# Mutating a minibinder against an Actinomycetes nitroreductase

The target is a nitroreductase from Actinomycetes.

Target sequence: MFRAPIPLYRWHLGWLLGGRMLLLTHTGRTSGLSRQVVLEVTGRDPRTGAYHLASGFGPGAQWYRNIQHTPRVTIQVGRRRMAAVARPLGPEESGRLMAVYALRHPRLARGLMRMCGLKTDGSAEDYHRIGRDHIPFVRVLPDQGPVSR

Starting binder sequence: EDEDEEEDELLDEFMREFRRFARAAKRLKRERGPDDDGRDAFEEAFFRLRLAFAKLRKKDPDLAILAFWFFMQFMDYFYNNDGDDDDDFFFFFR

Structure prediction before any mutation:
């Protein structure tokens, strides 16, 4: 078990309360241990309540690999903690979502490209290629309480 | 425009300090000697990274959220590795 400094842990909790971040609890594919990562919510599907998350470091990110082995996860957004199912999206849907993200948030998309070391001409077609080839997306669907309330 | 250039410069500074931090963390994890100069270098790199982050956050809070997310991806990769070599993370940077 590693021991991260306590200030590091508390550094990210305030960001979670802003609603733009999601705490994903996922299961290590080899160890079986519970792991946590803070991810940006890139979008929502209002029809289903699903959250869209991007693996900006590509398919090698540990959380991305882990959810493919164990799709049942827990998420926390703000003060709400929910069981959910994570499903990786295919290349074409990832490309579409990357292009939508870049259309809605062109400055953030440019910053993401700079941080990831990816060059782009800024067009929707090129962002589609980037999501298709380099940045896979994941849909996280919270369990819907089937009981009437 | 001029704000775009300043934001790009601050993000580039953050990325330089992040890479320094990542190297210090990797060295510390590999060496087994946490009571030596490796721990001090790691703590200094982390302090510098937080300083660069604070500058970015003051200028562009939304971009800072993305940079924080970037940092957290590294922490997940680096500390939640279930037996994979962490060198794969750095291929993303080329």
């Amino acid at each position: 078990m590693f021991r991260a400094p306590i200030p590091l842990y508390r550094w990210h909790l305030g960001w979670l309360l802003g609603g733009r971040m999601l705490l994903l609890t996922h299961t290590g594919r080899t160890s079986g241990l519970s792991r946590q990562v803070v991810l940006e919510v890139t979008g929502r599907d209002p029809r289903t309540g699903a959250y869209h998350l991007a693996s900006g470091f590509g398919p090698g990110a540990q959380w991305y690999r882990n959810i493919q082995h164990t799709p049942r996860v827990t998420i926390q957004v703000g003060r709400r903690r929910m069981a959910a199912v994570a499903r990786p999206l295919g290349p074409e849907e990832s490309g579409r979502l990357m292009a939508v993200y870049a259309l809605r948030h062109p400055r953030l998309a440019r910053g993401l490209m700079r941080m990831c070391g990816l060059k782009t001409d800024g067009s929707a077609e090129d962002y589609h290629r980037i999501g298709r080839d380099h940045i896979p997306f994941v849909r996280v669907l919270p369990d819907q309480g089937p009981v009437s309330r | 425009e001029d704000e775009d250039e300043e934001e790009d410069e601050l993000l580039d500074e953050f990325m330089r300090e992040f890479r320094r931090f990542a190297r210090a963390a990797k060295r510390l994890k590999r060496e087994r000697g946490p009571d030596d100069d490796g721990r001090d270098a790691f703590e200094e790199a982390f302090f510098r990274l937080r300083l660069a982050f604070a500058k970015l956050r003051k200028k562009d809070p939304d971009l800072a959220i993305l940079a924080f997310w970037f940092f957290m991806q590294f922490m997940d990769y680096f500390y939640n590795n279930d037996g994979d070599d962490d060198d794969d993370f750095f291929f993303f940077f080329r």

All structures here are computed, so every effect on binding is a prediction rather than a measurement.

1. Asp60Tyr. In the starting design, which is the initial reference, binder Asp60 sits in the loop before helix 3 and forms a salt bridge with target Arg107. Taken alone, the mutant is predicted to bind about as tightly as the reference. Tyrosine only grazes Arg107, and binder Asp4 loses its bridge to target Arg110. Binder Glu7 now pairs with Arg107, however, which may offset the losses. The reference keeps Asp60.

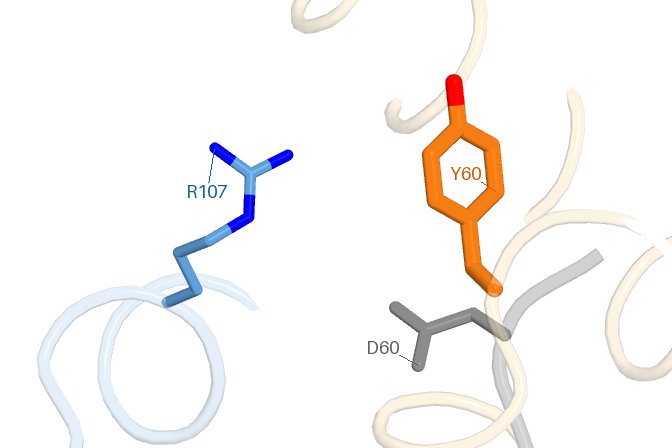
Asp60Tyr beside target Arg107, with the old side chain in gray, the new one in orange and target residues in blue. Here and below, any dashes link polar atoms that lie close in one sampled model; only those that persist from model to model count as bonds in the text.

2. Asp8Phe. Binder Asp8, in helix 1, forms salt bridges with target Arg110 and Arg114 and rests against the latter. The mutant shows better predicted binding and becomes the reference. Phe8 lies against target Arg110, Gly111 and Arg114, while binder Glu7 takes up salt bridges with target Arg107 and Arg110. Glycine leaves room on a helix surface, and arginine side chains can line an aromatic ring. The likely gain is that phenylalanine fills this shallow hollow while its neighbor preserves the charge pairing.

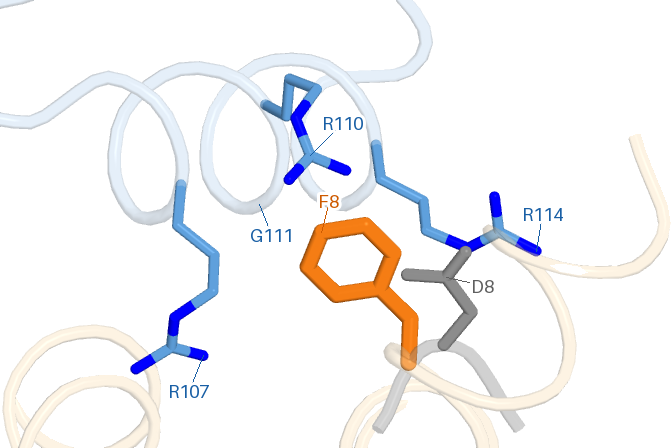
Asp8Phe with target Arg107, Arg110, Gly111 and Arg114.

3. Leu28Trp. Binder Leu28, farther along helix 1, touches Phe2 near the target's N-terminus. Relative to the reference, Leu28Trp probably binds about the same in the model. Tryptophan meets the same phenylalanine and finds no further partner, so its extra surface seems to go unused. Leu28 stays.

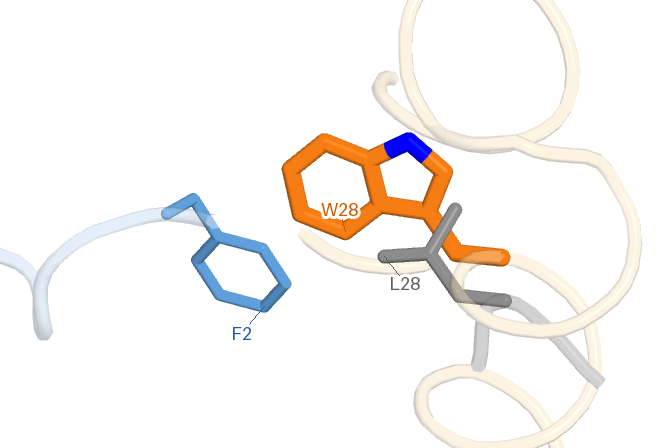
Leu28Trp next to target Phe2.

4. Phe89Leu. Binder Phe89 belongs to the C-terminal loop and leans on target Phe57. When placed in the reference, Phe89Leu leaves predicted binding about where it was. Leucine makes no lasting contact with the target, which suggests that the ring contact from this position contributes little. The mutation is not carried forward.

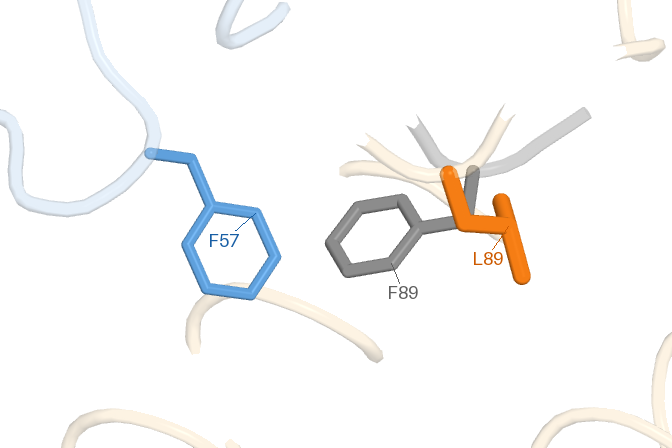
Phe89Leu with target Phe57.

5. Asp82Glu. Binder Asp82, in the loop after helix 3, nestles against target Gly28 and Thr30. It hydrogen bonds to the backbone from Arg29 to Ser31 and to the Thr30 and Ser31 side chains, and forms a salt bridge with Arg35. Set against the reference, the mutant is predicted to be a roughly equivalent binder. The longer glutamate gives up this network and only brushes Ser31 and Arg35, while binder Tyr79 gains contact with target Arg3. The contacts do not explain why so large a loss costs so little. Asp82 is retained.

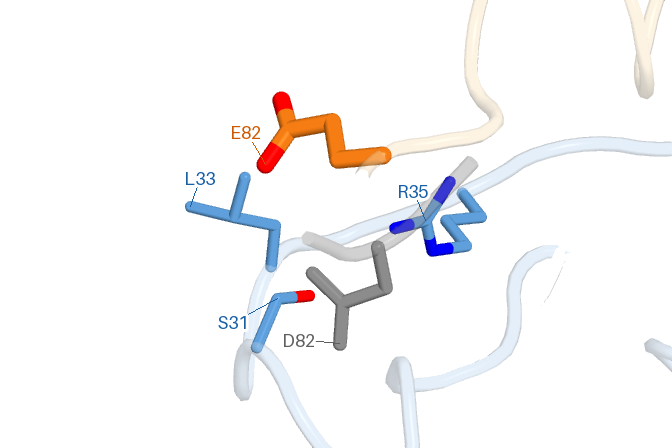
Asp82Glu with target Ser31, Leu33 and Arg35, the old binder laid onto the new pose.

6. Ile65Val. Binder Ile65, early in helix 3, lies against target Trp15 and Arg20. Following Ile65Val, the modeled complex is about equally stable. Valine keeps the same partners, although binder Phe68 loses contact with target His12 and binder Tyr79 reaches target Arg3. Either branched hydrophobic side chain appears sufficient here, and the reference keeps isoleucine.

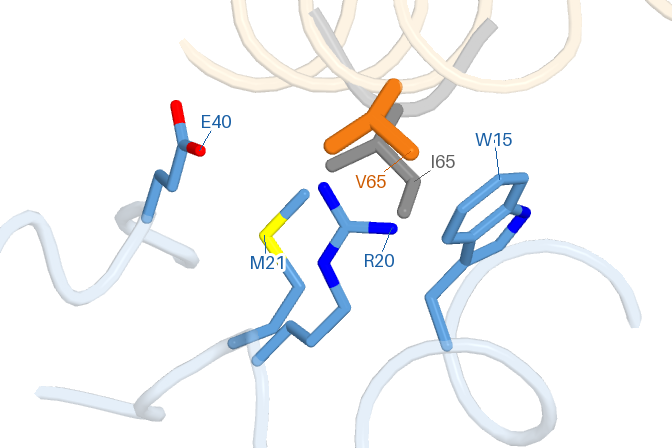
Ile65Val among target Trp15, Arg20, Met21 and Glu40.

7. Gln73Glu. In the reference, binder Gln73 sits midway along helix 3 and contacts target Phe57. Taken alone, the mutant may well bind more tightly than the reference, according to the prediction. Glu73 fits against target Leu39, Phe57 and Trp63, hydrogen bonding to Ser55, Trp63 and the backbone of Gly56 and Phe57. Nearby, binder Trp69 gains contact with target Ala54. Glutamate is nearly the shape of glutamine, but both of its terminal oxygens accept hydrogen bonds, which probably suits a pocket lined with backbone NH, hydroxyl and indole donors. This mutant, carrying Phe8 and Glu73, becomes the reference.

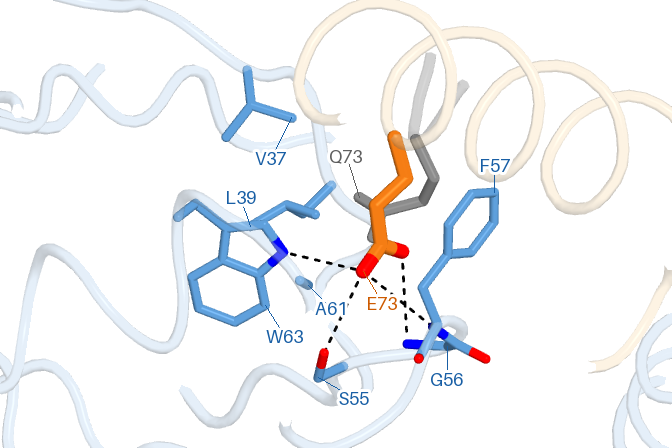
Gln73Glu with target Val37, Leu39, Ser55, Gly56, Phe57, Ala61 and Trp63.

8. Phe71Tyr. Binder Phe71, in helix 3, touches target Leu8 and Trp11. The mutant shows essentially unchanged binding in the prediction. Tyr71 holds no persistent contact with the target. Its hydroxyl may steer the ring away from this hydrophobic patch, and the lack of a penalty suggests that the original contact is dispensable. Phe71 remains.

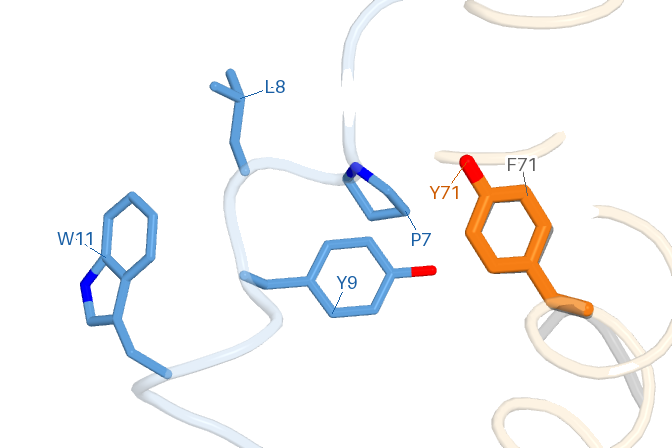
Phe71Tyr near target Pro7, Leu8, Tyr9 and Trp11.

9. Leu66Tyr. Binder Leu66, in helix 3, sits against Leu108, Gly111 and Met115 on one face of a target helix. Relative to the reference, Leu66Tyr is predicted to bind far worse. Tyrosine reaches target Glu40 and Tyr101, hydrogen bonds to them, and touches Leu108, Leu112 and Met115. Meanwhile, binder Glu73 loses its hydrogen bond to target Ser55 and its close fit against Trp63, and binder Ala64 leaves target Trp15. The long, polar-tipped side chain probably disturbs the seating of helix 3 at a cost that its new bonds cannot repay. The reference keeps Leu66.

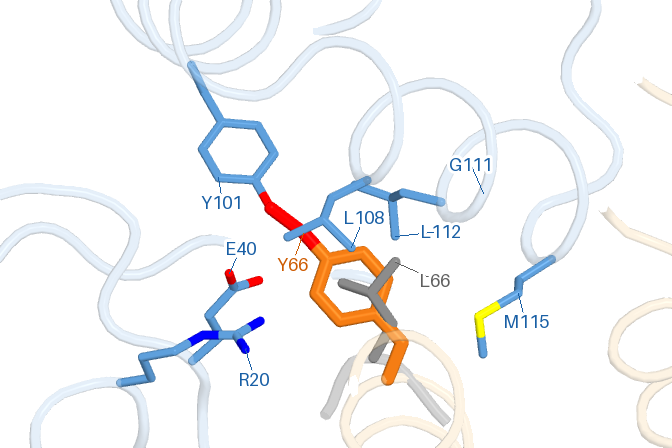
Leu66Tyr with target Arg20, Glu40, Tyr101, Leu108, Gly111, Leu112 and Met115.

10. Phe92Ile. Binder Phe92, near the end of the C-terminal loop, rests on target Phe57. When placed in the reference, Phe92Ile leaves computed binding much as it was. Isoleucine maintains that contact and also reaches target Cys116. An aliphatic side chain apparently covers this patch as well as an aromatic one. The mutation is not kept.

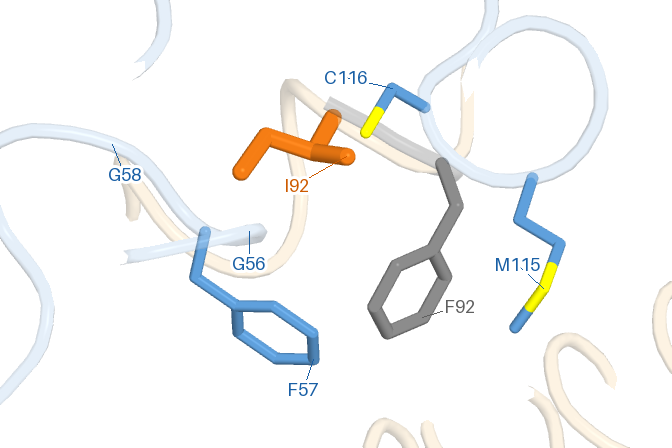
Phe92Ile with target Gly56, Phe57, Gly58, Met115 and Cys116.

11. Asp88Pro. Binder Asp88 ends an acidic stretch of the C-terminal loop and has no consistent partner on the target. Set against the reference, the mutant is expected to be a comparable binder. Proline finds no regular partner either. Removing a charge and restricting the backbone seem to matter little at a position that does not engage the target. Asp88 stays.

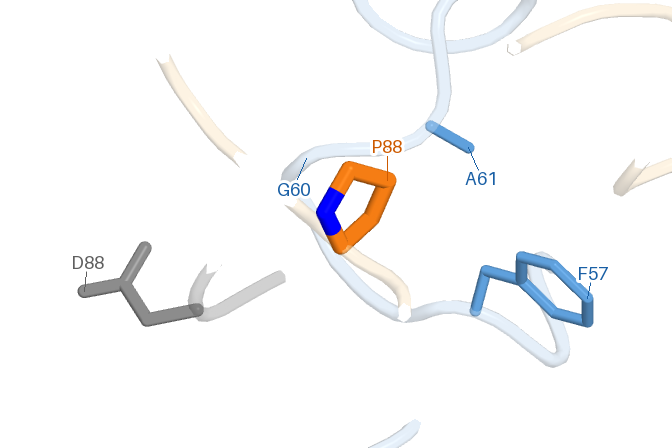
Asp88Pro with target Phe57, Gly60 and Ala61, the old binder laid onto the new pose.

12. Phe89Tyr. In the current reference, binder Phe89 lies against target Gly60. Following Phe89Tyr, the complex is predicted to be about as stable as before. Tyrosine extends along target Gly58, Pro59 and Gly60 and hydrogen bonds to the Gly60 backbone, while binder Glu73 loses its bond to target Ser55. Since leucine removed contact from this position and tyrosine adds it, neither with a clear effect, this part of the loop probably bears little load. Phe89 is retained.

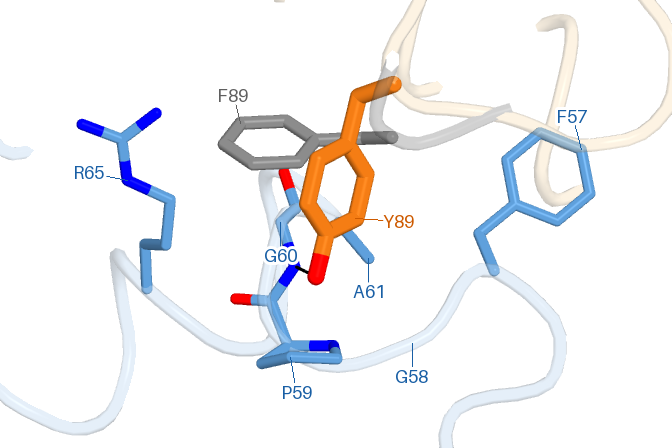
Phe89Tyr with target Phe57, Gly58, Pro59, Gly60, Ala61 and Arg65.

13. Ala67Ile. Binder Ala67, in helix 3, makes only glancing contact with target Met115. Taken alone, the mutant is expected to bind less tightly than the reference. Isoleucine does settle against Met115, and its binder neighbors gain contacts too, Ile65 with target Glu40 and Leu66 with target Leu112. These additions do not account for the decline. One possibility is that a bulky, beta-branched residue, less favorable in a helix than alanine, strains the local fit. The reference keeps Ala67.

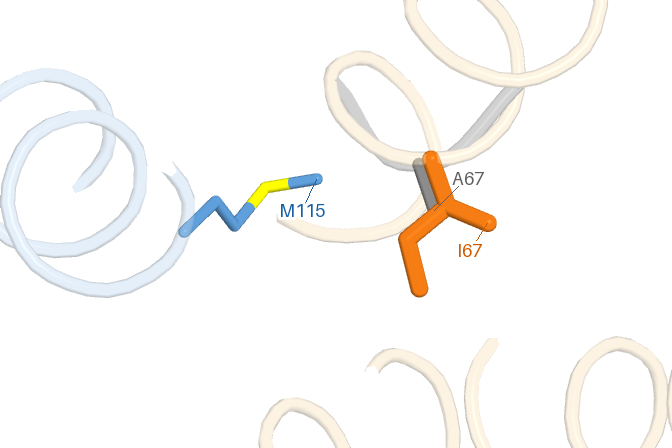
Ala67Ile beside target Met115.

14. Arg50Val. Binder Arg50, in helix 2, lies against target Trp11. The mutant shows about the same predicted binding. Valine touches target Pro5 instead, binder Arg57 takes over contact with Trp11, and binder Phe53 and Phe68 replace Phe71 against target Leu8. Binder Glu73 also loses its hydrogen bonds to the target backbone at Gly56 and Phe57. The redistributed packing may compensate, suggesting that this hydrophobic face can be covered in several ways. Arg50 remains.

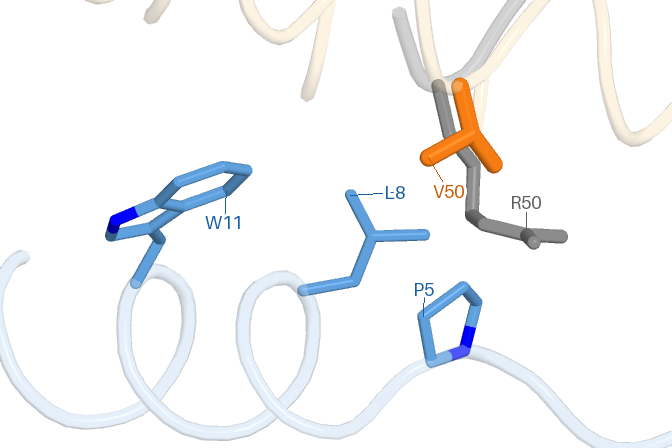
Arg50Val with target Pro5, Leu8 and Trp11.

15. Leu66Arg. Binder Leu66 again starts out against target Leu108, Gly111 and Met115. Relative to the reference, Leu66Arg probably binds worse in the model. Arginine forms a salt bridge with target Glu40 and touches Leu112 and Met115, but leaves Leu108 and Gly111. Binder Trp69 shifts from target Ala54 and Gly56 toward Arg20, and binder Ala64 comes off target Trp15. As with tyrosine, a longer side chain reaches Glu40 while other helix 3 contacts give way, so the site seems to prefer a compact, nonpolar residue. Leu66 stays.

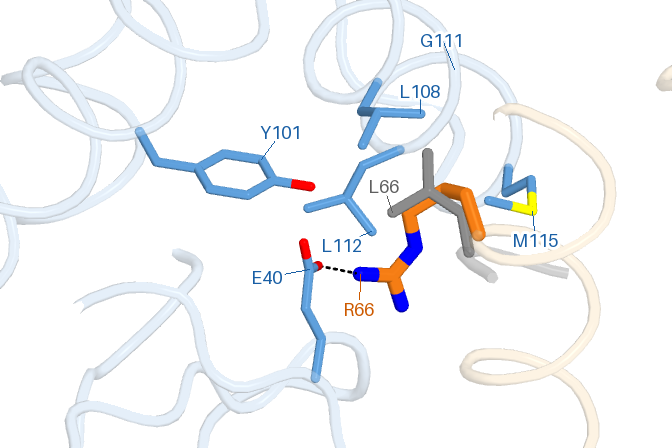
Leu66Arg with target Glu40, Tyr101, Leu108, Gly111, Leu112 and Met115.

16. Phe90Glu. Binder Phe90, in the C-terminal loop, contacts target Phe57. When placed in the reference, Phe90Glu leaves modeled binding roughly where it was. Glutamate does not stay in contact with the target. Binder Phe70, Phe74 and Phe92 also border Phe57 in the reference, which may make this ring redundant. The mutation is not adopted.

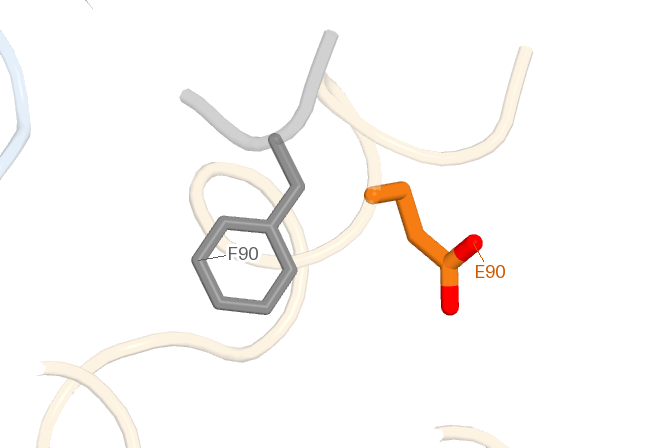
Phe90Glu, with the old binder laid onto the new pose and no target residue close enough to be drawn.

17. Phe42Leu. Binder Phe42, in helix 2, touches target Phe2. Set against the reference, the mutant is predicted to bind with similar strength. Leucine contacts target Pro5 instead. Elsewhere, binder Asn80 regains a hydrogen bond to the backbone of target Gln36, while binder Glu7 loses its salt bridge to target Arg110. Trading one hydrophobic contact for another along the target's N-terminal loop appears to be neutral. Phe42 is kept.

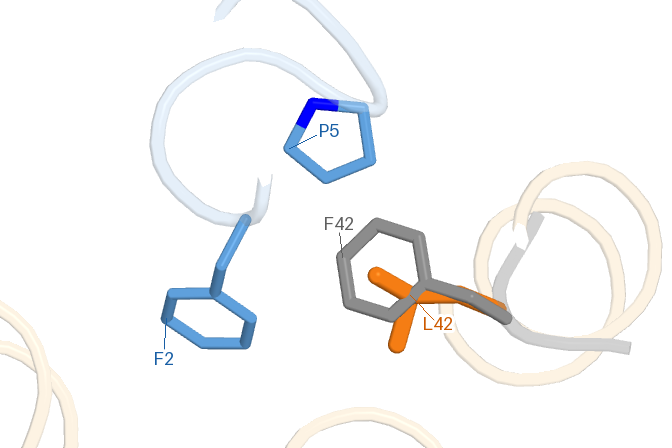
Phe42Leu with target Phe2 and Pro5.

18. Arg57Glu. Binder Arg57, late in helix 2, lies against target Trp15. Following Arg57Glu, the computed complex is about equally stable. Glutamate keeps that contact and hydrogen bonds to target His12. Binder Phe68 gains contact with target Leu8 and Tyr9, while binder Glu73 loses its bond to target Ser55. Tolerance of a charge reversal suggests that the aliphatic stem against Trp15 matters more than the charged tip. The reference keeps Arg57.

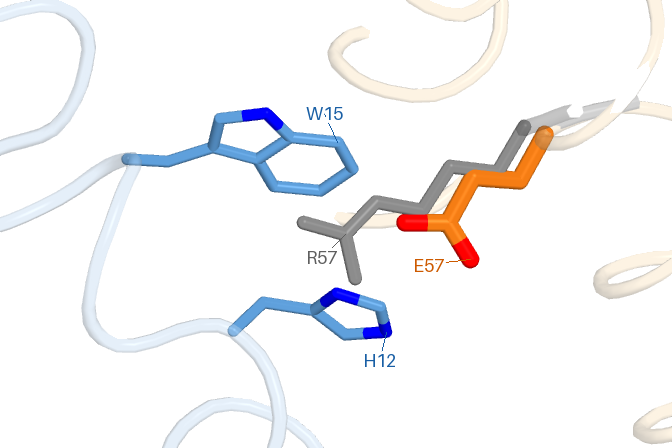
Arg57Glu with target His12 and Trp15.

The best design overall is Asp8Phe/Gln73Glu. It is predicted to bind far better than the starting design, and its interface is modeled with confidence.

Final binder sequence: EDEDEEEFELLDEFMREFRRFARAAKRLKRERGPDDDGRDAFEEAFFRLRLAFAKLRKKDPDLAILAFWFFMEFMDYFYNNDGDDDDDFFFFFR

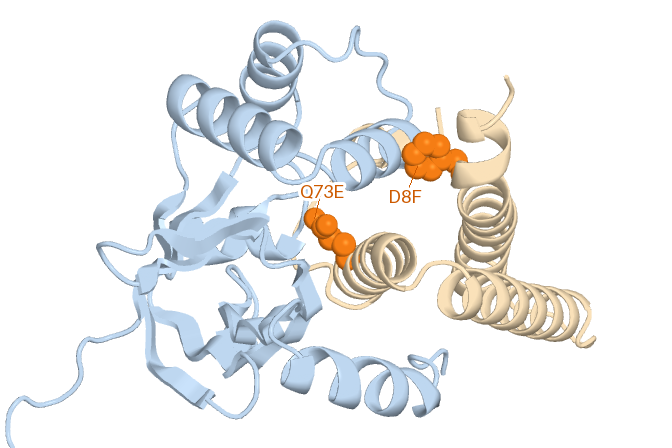
The whole final complex, with the target in pale blue, the binder in pale orange and the side chains that differ from the start as orange spheres.

The predictions favor a binder that lays a largely hydrophobic helix across this target. Binder Leu66, Trp69 and Phe70 together cover target Leu39, Phe57, Leu108, Leu112 and Met115, while Ile65 and Phe68 meet the face around target Trp15. Trp69, Phe70 and Phe68 were not mutated, so their importance is inferred from contacts alone. Within this helix, the models prefer leucine at 66, a small residue at 67, and glutamate at 73, facing the hydrogen-bond donors of target Ser55, Gly56, Phe57 and Trp63. On helix 1, they favor an aromatic ring at 8 over target Gly111, with acidic neighbors at 4, 7 and 12 pairing with target Arg107, Arg110 and Arg114.

The tested positions in helix 2 and the loops, along with 28, 65 and 71, accept the substitutions tried with little predicted effect. The changes to avoid are long polar or charged side chains at 66 and beta-branched bulk at 67. These create attractive new contacts, including hydrogen bonds or a salt bridge from position 66 to target Glu40, yet all are predicted to weaken binding.